The target is an RNA polymerase sigma-70 factor of the ECF subfamily, from Rathayibacter.

Target sequence: MSVVGAAEVMLVDRLRGGDPSALDALFRMHGRAVHRAAGSFLVDAGQAEDVVQETFFLLWKRRSSVRIAGESVLPWLLVTARNLSSSTNRREQRRRHLPLSDDTATRGVDADTSDRLLDVRRLVEQMSATDRAIWTACIEDDLSYSAAAASLGLSHGTVRNRLSRVRASLTRTLTERTEDHGQS

Starting minibinder sequence: MLSLEELREKFNAISREMDENPGADPEDLARRVSALPREAANSDAGVRLALKARFAFDERLRRR

All structures here are computed models, so every effect on binding is a prediction rather than a measurement.

## Variant 1: Asp58Met

We begin in the binder's third helix with Asp58Met, where the aspartate only grazes the target's Arg28. This variant is expected to be a much weaker binder, so the starting design remains the parent sequence.

Methionine reaches the target's Phe27 and Arg32, but binder Ser34 and Pro37 lose touch with target Asp24. Near two target arginines, a negative charge may be worth more than added nonpolar contact.

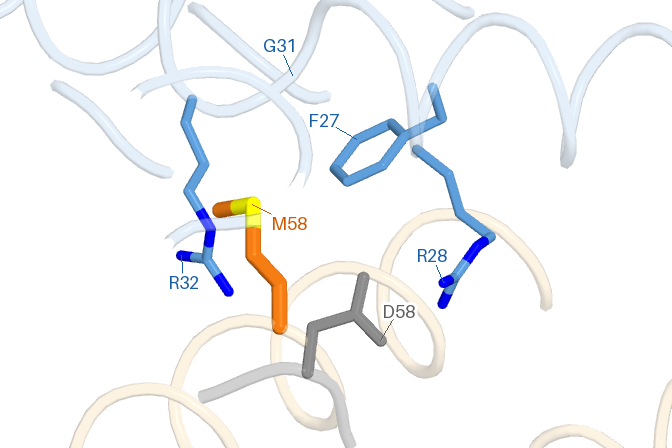
Asp58Met near target Phe27, Arg28 and Arg32, with the old side chain gray, the new one orange and target residues blue. These views use one predicted model apiece and draw its polar contacts as dashes; only those that persist from model to model count as bonds in the text.

## Variant 2: Ser34Glu, Leu51Ser, Arg54Gln

Binder Ser34 hydrogen bonds to target Asp24, and Leu51 nestles among the target's Leu23, Phe27, Phe56 and Phe57. Binder Arg54 forms a salt bridge with Asp24 and lies against target Phe27 and Arg28. Replacing all three is predicted to impair binding severely.

The model finds no reliable placement for the binder. Lost hydrophobic burial, a lost salt bridge and a new acid beside Asp24 could each contribute.

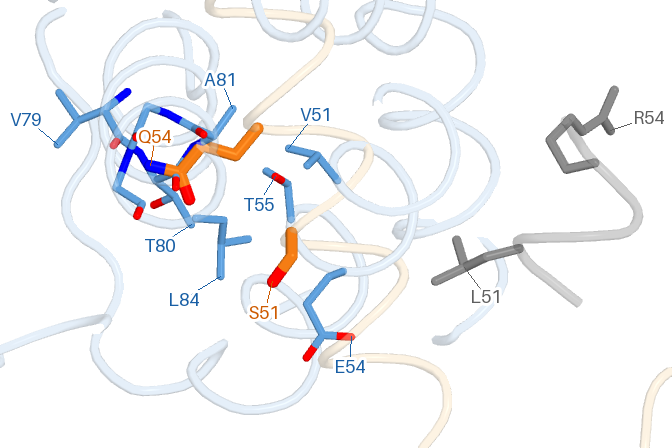
Leu51Ser and Arg54Gln laid onto the earlier pose, with target residues including Val51, Glu54 and Thr55.

## Variant 3: Arg54Asp

Arg54Asp alone reverses the charge of the binder residue that pairs with target Asp24 and rests on Phe27 and Arg28. Predicted affinity is far lower.

Again the docking is uncertain. Aspartate probably turns attraction to Asp24 into repulsion and is too short to cover Phe27. Removing a positive charge next to the target's Arg28 does not seem to compensate.

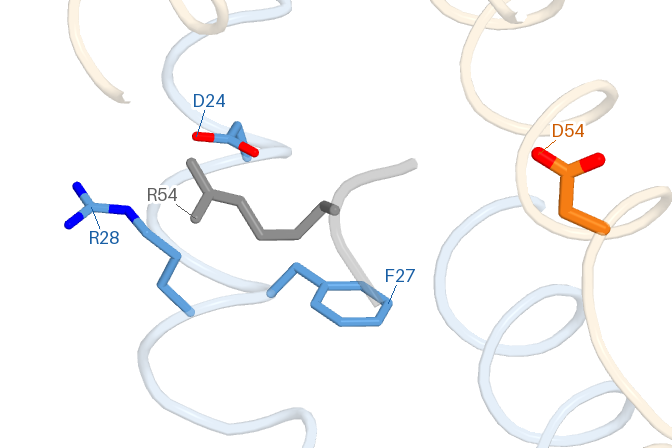
Arg54Asp laid onto the earlier pose, beside target Asp24, Phe27 and Arg28.

## Variant 4: Phe55Tyr, Asp58Glu, Glu59Asn

Binder Phe55 contacts the target's Phe27, His35 and Glu49, Asp58 brushes target Arg28, and Glu59 has no lasting partner. Together these edits are predicted to improve binding, and all three enter the parent sequence.

Tyr55 keeps the ring's contacts, adds target Val52 and Gln53, and hydrogen bonds to His35. Glu58 lightly touches Phe27 and Arg28, while Asn59 stays clear. The binder loses the hydrogen bond from Ser34 and a salt bridge from Arg62 to target Asp142. The new hydroxyl is a plausible contributor, but this variant cannot apportion credit.

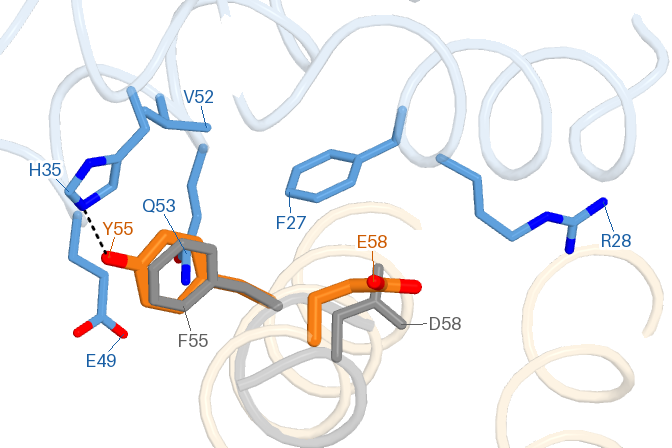
Phe55Tyr and Asp58Glu with target Phe27, Arg28, His35, Glu49, Val52 and Gln53.

## Variant 5: Val47Ala, Arg48Asn, Arg62Leu

In the parent sequence, Val47 sits against target Trp60, Arg48 pairs with target Glu54 and leans on Phe57, and Arg62 skims target Arg32. The three edits are predicted to destabilize the complex greatly.

The binder adopts a different pose. Asn48 now hydrogen bonds to the target's Tyr145 and Arg167, and Leu62 meets target Leu118 and Arg121. Giving up nonpolar bulk and a salt bridge together may leave too little to hold the original site.

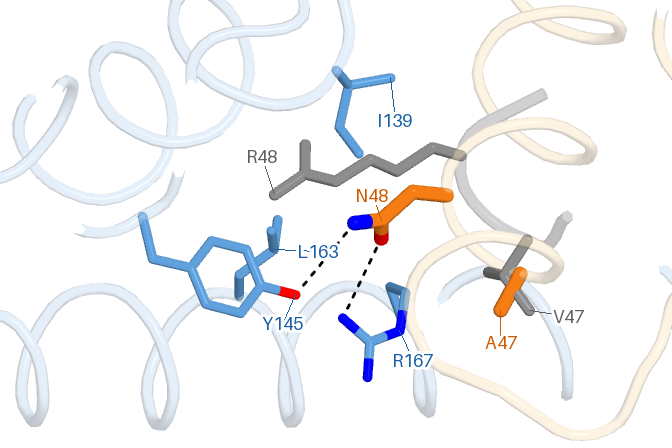
Arg48Asn and Val47Ala, with the old binder laid onto the new pose near target Ile139, Tyr145, Leu163 and Arg167.

## Variant 6: Asp44Asn, Lys52Glu, Arg54Met

Binder Asp44 forms a salt bridge with target Lys61 and touches Phe57, Lys52 lies along target Gln53, and Arg54 pairs with target Asp24. With all three changed, a far weaker binder is expected.

No trustworthy pose emerges. Two salt bridges become impossible and a third charge is reversed, so poorer charge matching is a likely cause, though no single edit can be blamed.

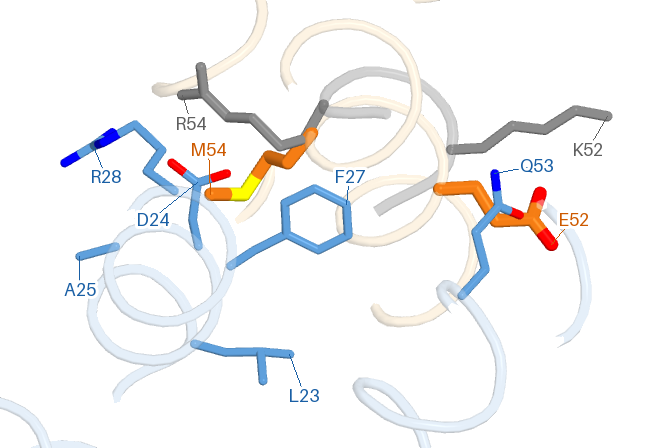
Arg54Met and Lys52Glu laid onto the earlier pose, near target Asp24, Phe27, Arg28 and Gln53.

## Variant 7: Leu51Phe

Leu51Phe puts an aromatic ring where the binder's leucine meets target Leu23, Phe27, Phe56 and Phe57. The edit is predicted to impair binding sharply.

The model cannot settle on a bound arrangement. Phenylalanine is hydrophobic too, so shape is the likelier problem: a broad, rigid ring may not fit a hollow that accommodates leucine.

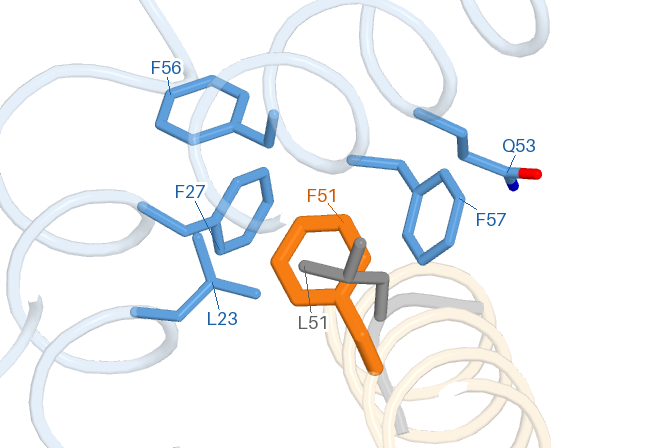
Leu51Phe among target Leu23, Phe27, Gln53, Phe56 and Phe57.

## Variant 8: Pro37Gly

On the binder's second helix, Pro37Gly removes a ring that rests against target Pro20 and Asp24. Predicted affinity is essentially unchanged, and the parent sequence keeps proline.

Glycine makes no persistent contact, but binder Ser34 regains its hydrogen bond to Asp24 and binder Arg38 meets Pro20. Proline may contribute little here, or its neighbors may make up the difference.

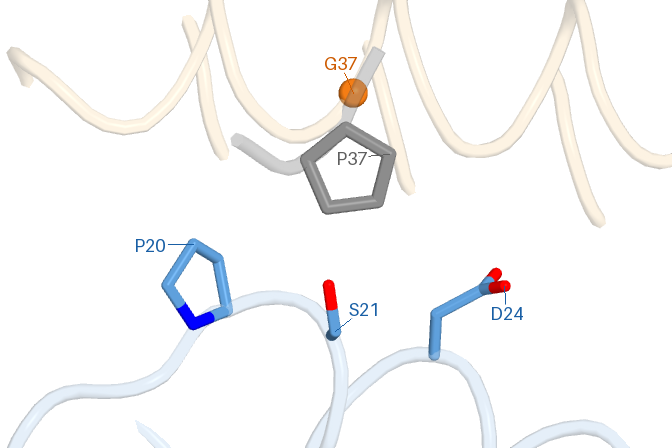
Pro37Gly beside target Pro20, Ser21 and Asp24.

## Variant 9: Pro37Ile, Arg54Lys, Tyr55Glu

Binder Pro37 touches target Pro20 and Asp24, Arg54 bridges to Asp24, and Tyr55 spans target Phe27, His35, Glu49, Val52 and Gln53. This combination is predicted to destabilize the complex severely.

The binder's position becomes uncertain. Glutamate at 55 gives up the ring and brings an acid toward Glu49, while lysine keeps arginine's charge without its flat, hydrogen-bonding head. Either could matter, as could the isoleucine.

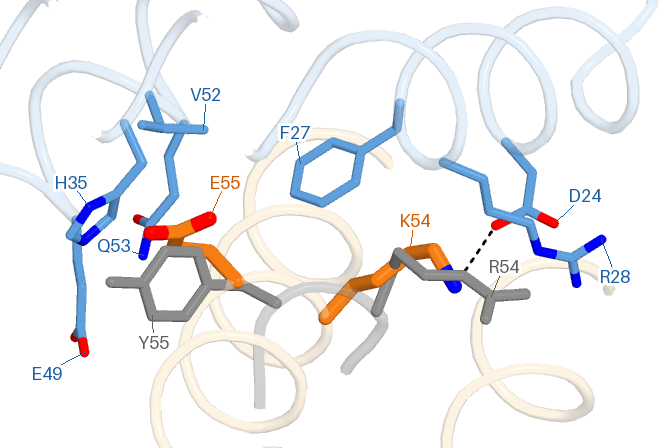
Tyr55Glu and Arg54Lys with target Asp24, Phe27, Arg28, His35 and Glu49.

## Variant 10: Pro37Met

Pro37Met places a long, flexible side chain where the binder's proline contacts target Pro20 and Asp24. This variant is expected to be a stronger binder, and Met37 joins the parent sequence.

Methionine keeps both contacts and extends to target Leu23. Binder Ala41 also gains target Trp60, and Ser34 hydrogen bonds to Asp24 again. The extra reach probably lets the second helix share the hydrophobic patch that Leu51 occupies.

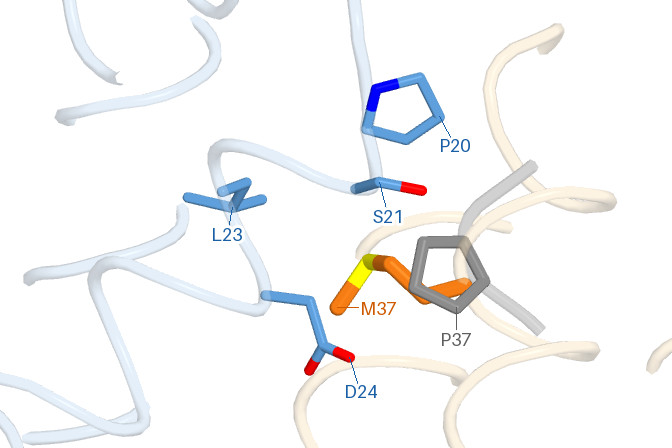
Pro37Met with target Pro20, Ser21, Leu23 and Asp24.

## Variant 11: Leu51Tyr

Leu51Tyr returns to the binder leucine enclosed by target Leu23, Phe27, Phe56 and Phe57. Predicted affinity is much lower.

As with phenylalanine, there is no dependable pose. The two results suggest that this pocket has no room for a ring, and tyrosine would also bring a hydroxyl into nonpolar surroundings.

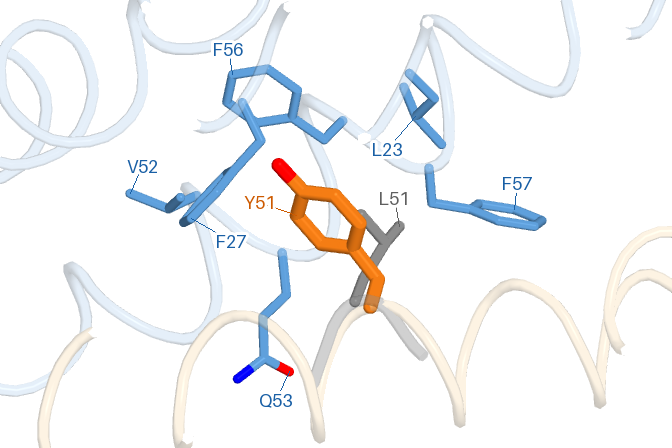
Leu51Tyr among target Leu23, Phe27, Val52, Gln53, Phe56 and Phe57.

## Variant 12: Lys52Tyr

Lys52Tyr changes a binder residue whose only steady partner is target Gln53. A large drop in affinity is predicted.

Tyrosine still touches Gln53, and the only loss is between binder Tyr55 and target Val52, so the contacts hardly explain the result. Lysine's charge may suit the nearby target Glu49, although no salt bridge is seen.

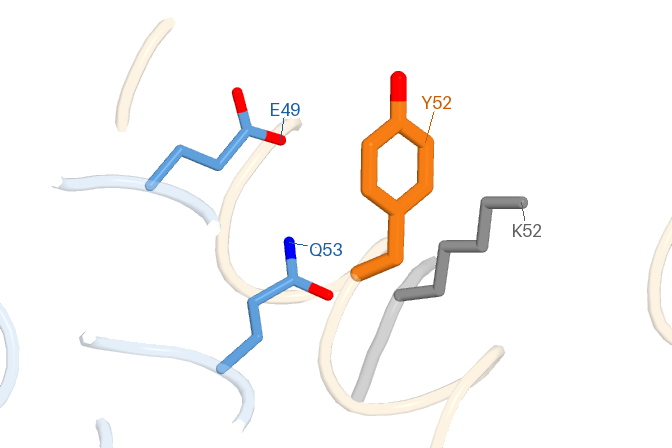
Lys52Tyr near target Glu49 and Gln53.

## Variant 13: Glu17His, Tyr55Phe, Glu58Met

Glu17, on the binder's first helix, has no regular target contact. Binder Tyr55 hydrogen bonds to target His35, and Glu58 grazes target Phe27 and Arg28. The edits together are predicted to impair binding.

His17 stays off the interface and Met58 settles against Phe27. Phe55 loses the hydrogen bond and target Val52, while binder Ser34 and Met37 lose target Asp24 and Leu23, respectively. The missing hydroxyl and the missing acid at 58 are both candidates.

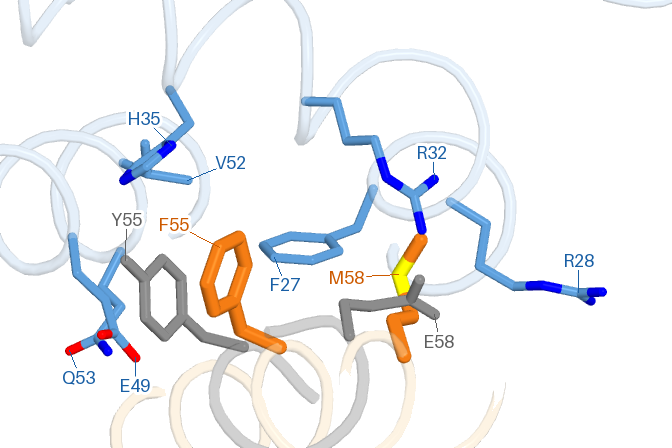
Tyr55Phe and Glu58Met with target Phe27, Arg28, Arg32, His35 and Glu49.

## Variant 14: Tyr55Phe

Tyr55Phe alone removes the hydroxyl from a binder ring that touches target Phe27, His35, Glu49 and Val52. The result is expected to be a weaker binder.

Phenylalanine keeps all four contacts but cannot hydrogen bond to His35, and binder Met37 slips from target Leu23. This points to a useful role for the hydroxyl, and its removal could account for much of the previous variant's predicted loss.

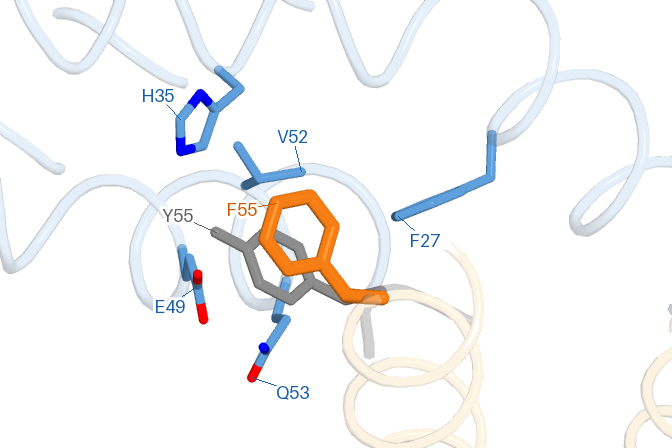
Tyr55Phe with target Phe27, His35, Glu49, Val52 and Gln53.

## Variant 15: Glu58Asp

Glu58Asp shortens by one carbon the binder acid that brushes target Phe27 and Arg28. The edit is predicted to destabilize the complex.

Aspartate only skims Arg28, and binder Met37, Ala41 and Tyr55 lose target Leu23, Trp60 and Val52, respectively. Since the charge is unchanged, length seems to matter, perhaps by helping the binder sit evenly.

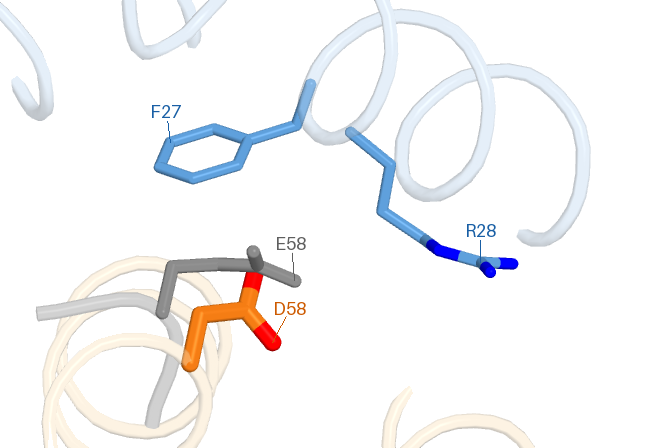
Glu58Asp beside target Phe27 and Arg28.

## Variant 16: Met37Ala

Met37Ala trims the binder side chain that covers target Pro20, Leu23 and Asp24. Here predicted affinity is far lower.

Alanine holds none of these contacts, and binder Ala41 loses target Trp60. This supports the value of methionine's reach, though the size of the drop is not fully explained, given that glycine could stand in for proline.

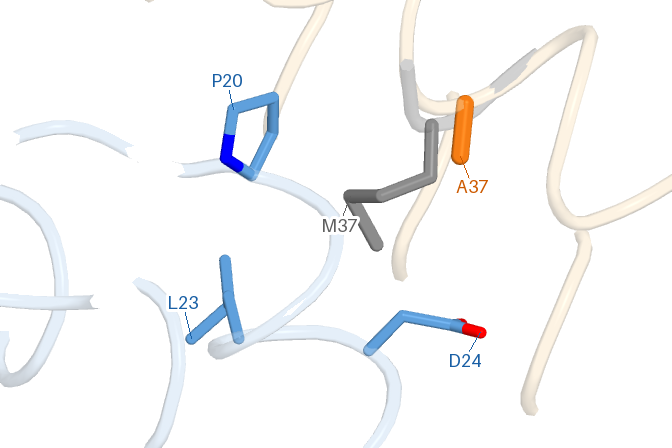
Met37Ala near target Pro20, Leu23 and Asp24.

## Variant 17: Ser34Met, Val47Leu, Glu58Asp

Binder Ser34 hydrogen bonds to target Asp24, Val47 rests on target Phe57 and Trp60, and Glu58 lightly meets target Phe27 and Arg28. Changing all three is predicted to impair binding greatly.

Met34 touches target Ser21 and Asp24 without the hydrogen bond, and Asp58 just reaches Phe27. Leu47 gains target Leu23, but binder Met37 and Leu51 both lose it, and Met37 also leaves Pro20. The larger leucine may crowd its neighbors, although Glu58Asp is already unfavorable alone.

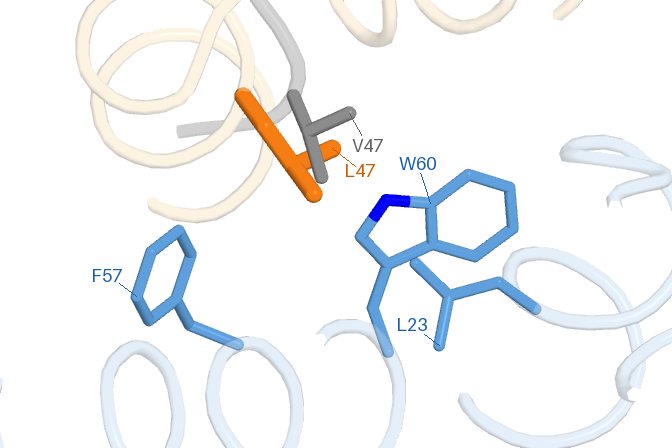
Val47Leu with target Leu23, Phe57 and Trp60.

## What this target wants

The best design is variant 10, which carries Pro37Met, Phe55Tyr, Asp58Glu and Glu59Asn and is expected to be a stronger binder than the starting design.

Final sequence: MLSLEELREKFNAISREMDENPGADPEDLARRVSALMREAANSDAGVRLALKARYAFENRLRRR

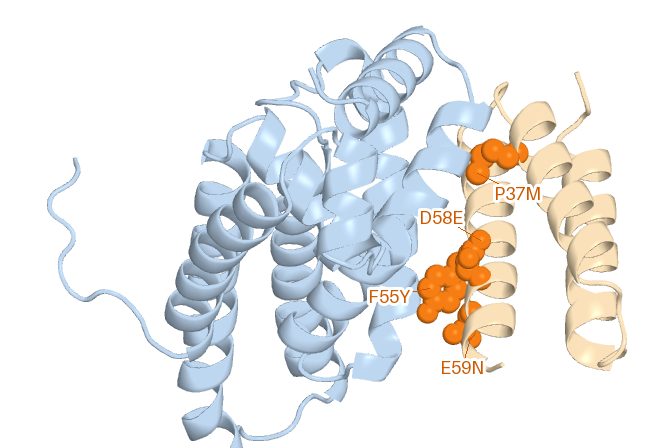
The final complex, with the target pale blue, the binder pale orange and side chains that differ from the start as orange spheres.

The predictions favor a closely fitted hydrophobic center. Binder Leu51 fills the pocket formed by target Leu23, Phe27, Phe56 and Phe57, flanked by Val47 against target Trp60 and a long, nonpolar Met37 reaching target Pro20 and Leu23.

Around that center, they favor Arg54 opposite target Asp24, Tyr55 hydrogen bonding to target His35, lysine at 52, and glutamate at 58 near target Arg28. Binder Ser34, Asp44 and Arg48 make polar links to target Asp24, Lys61 and Glu54, respectively, though none is tested alone.

The models argue against aromatic rings at binder position 51, tyrosine at 52, an acid at 54, removing the hydroxyl at 55, methionine or aspartate at 58, and alanine at 37. Added contacts alone do not ensure higher predicted affinity, and shape and charge appear to matter as well.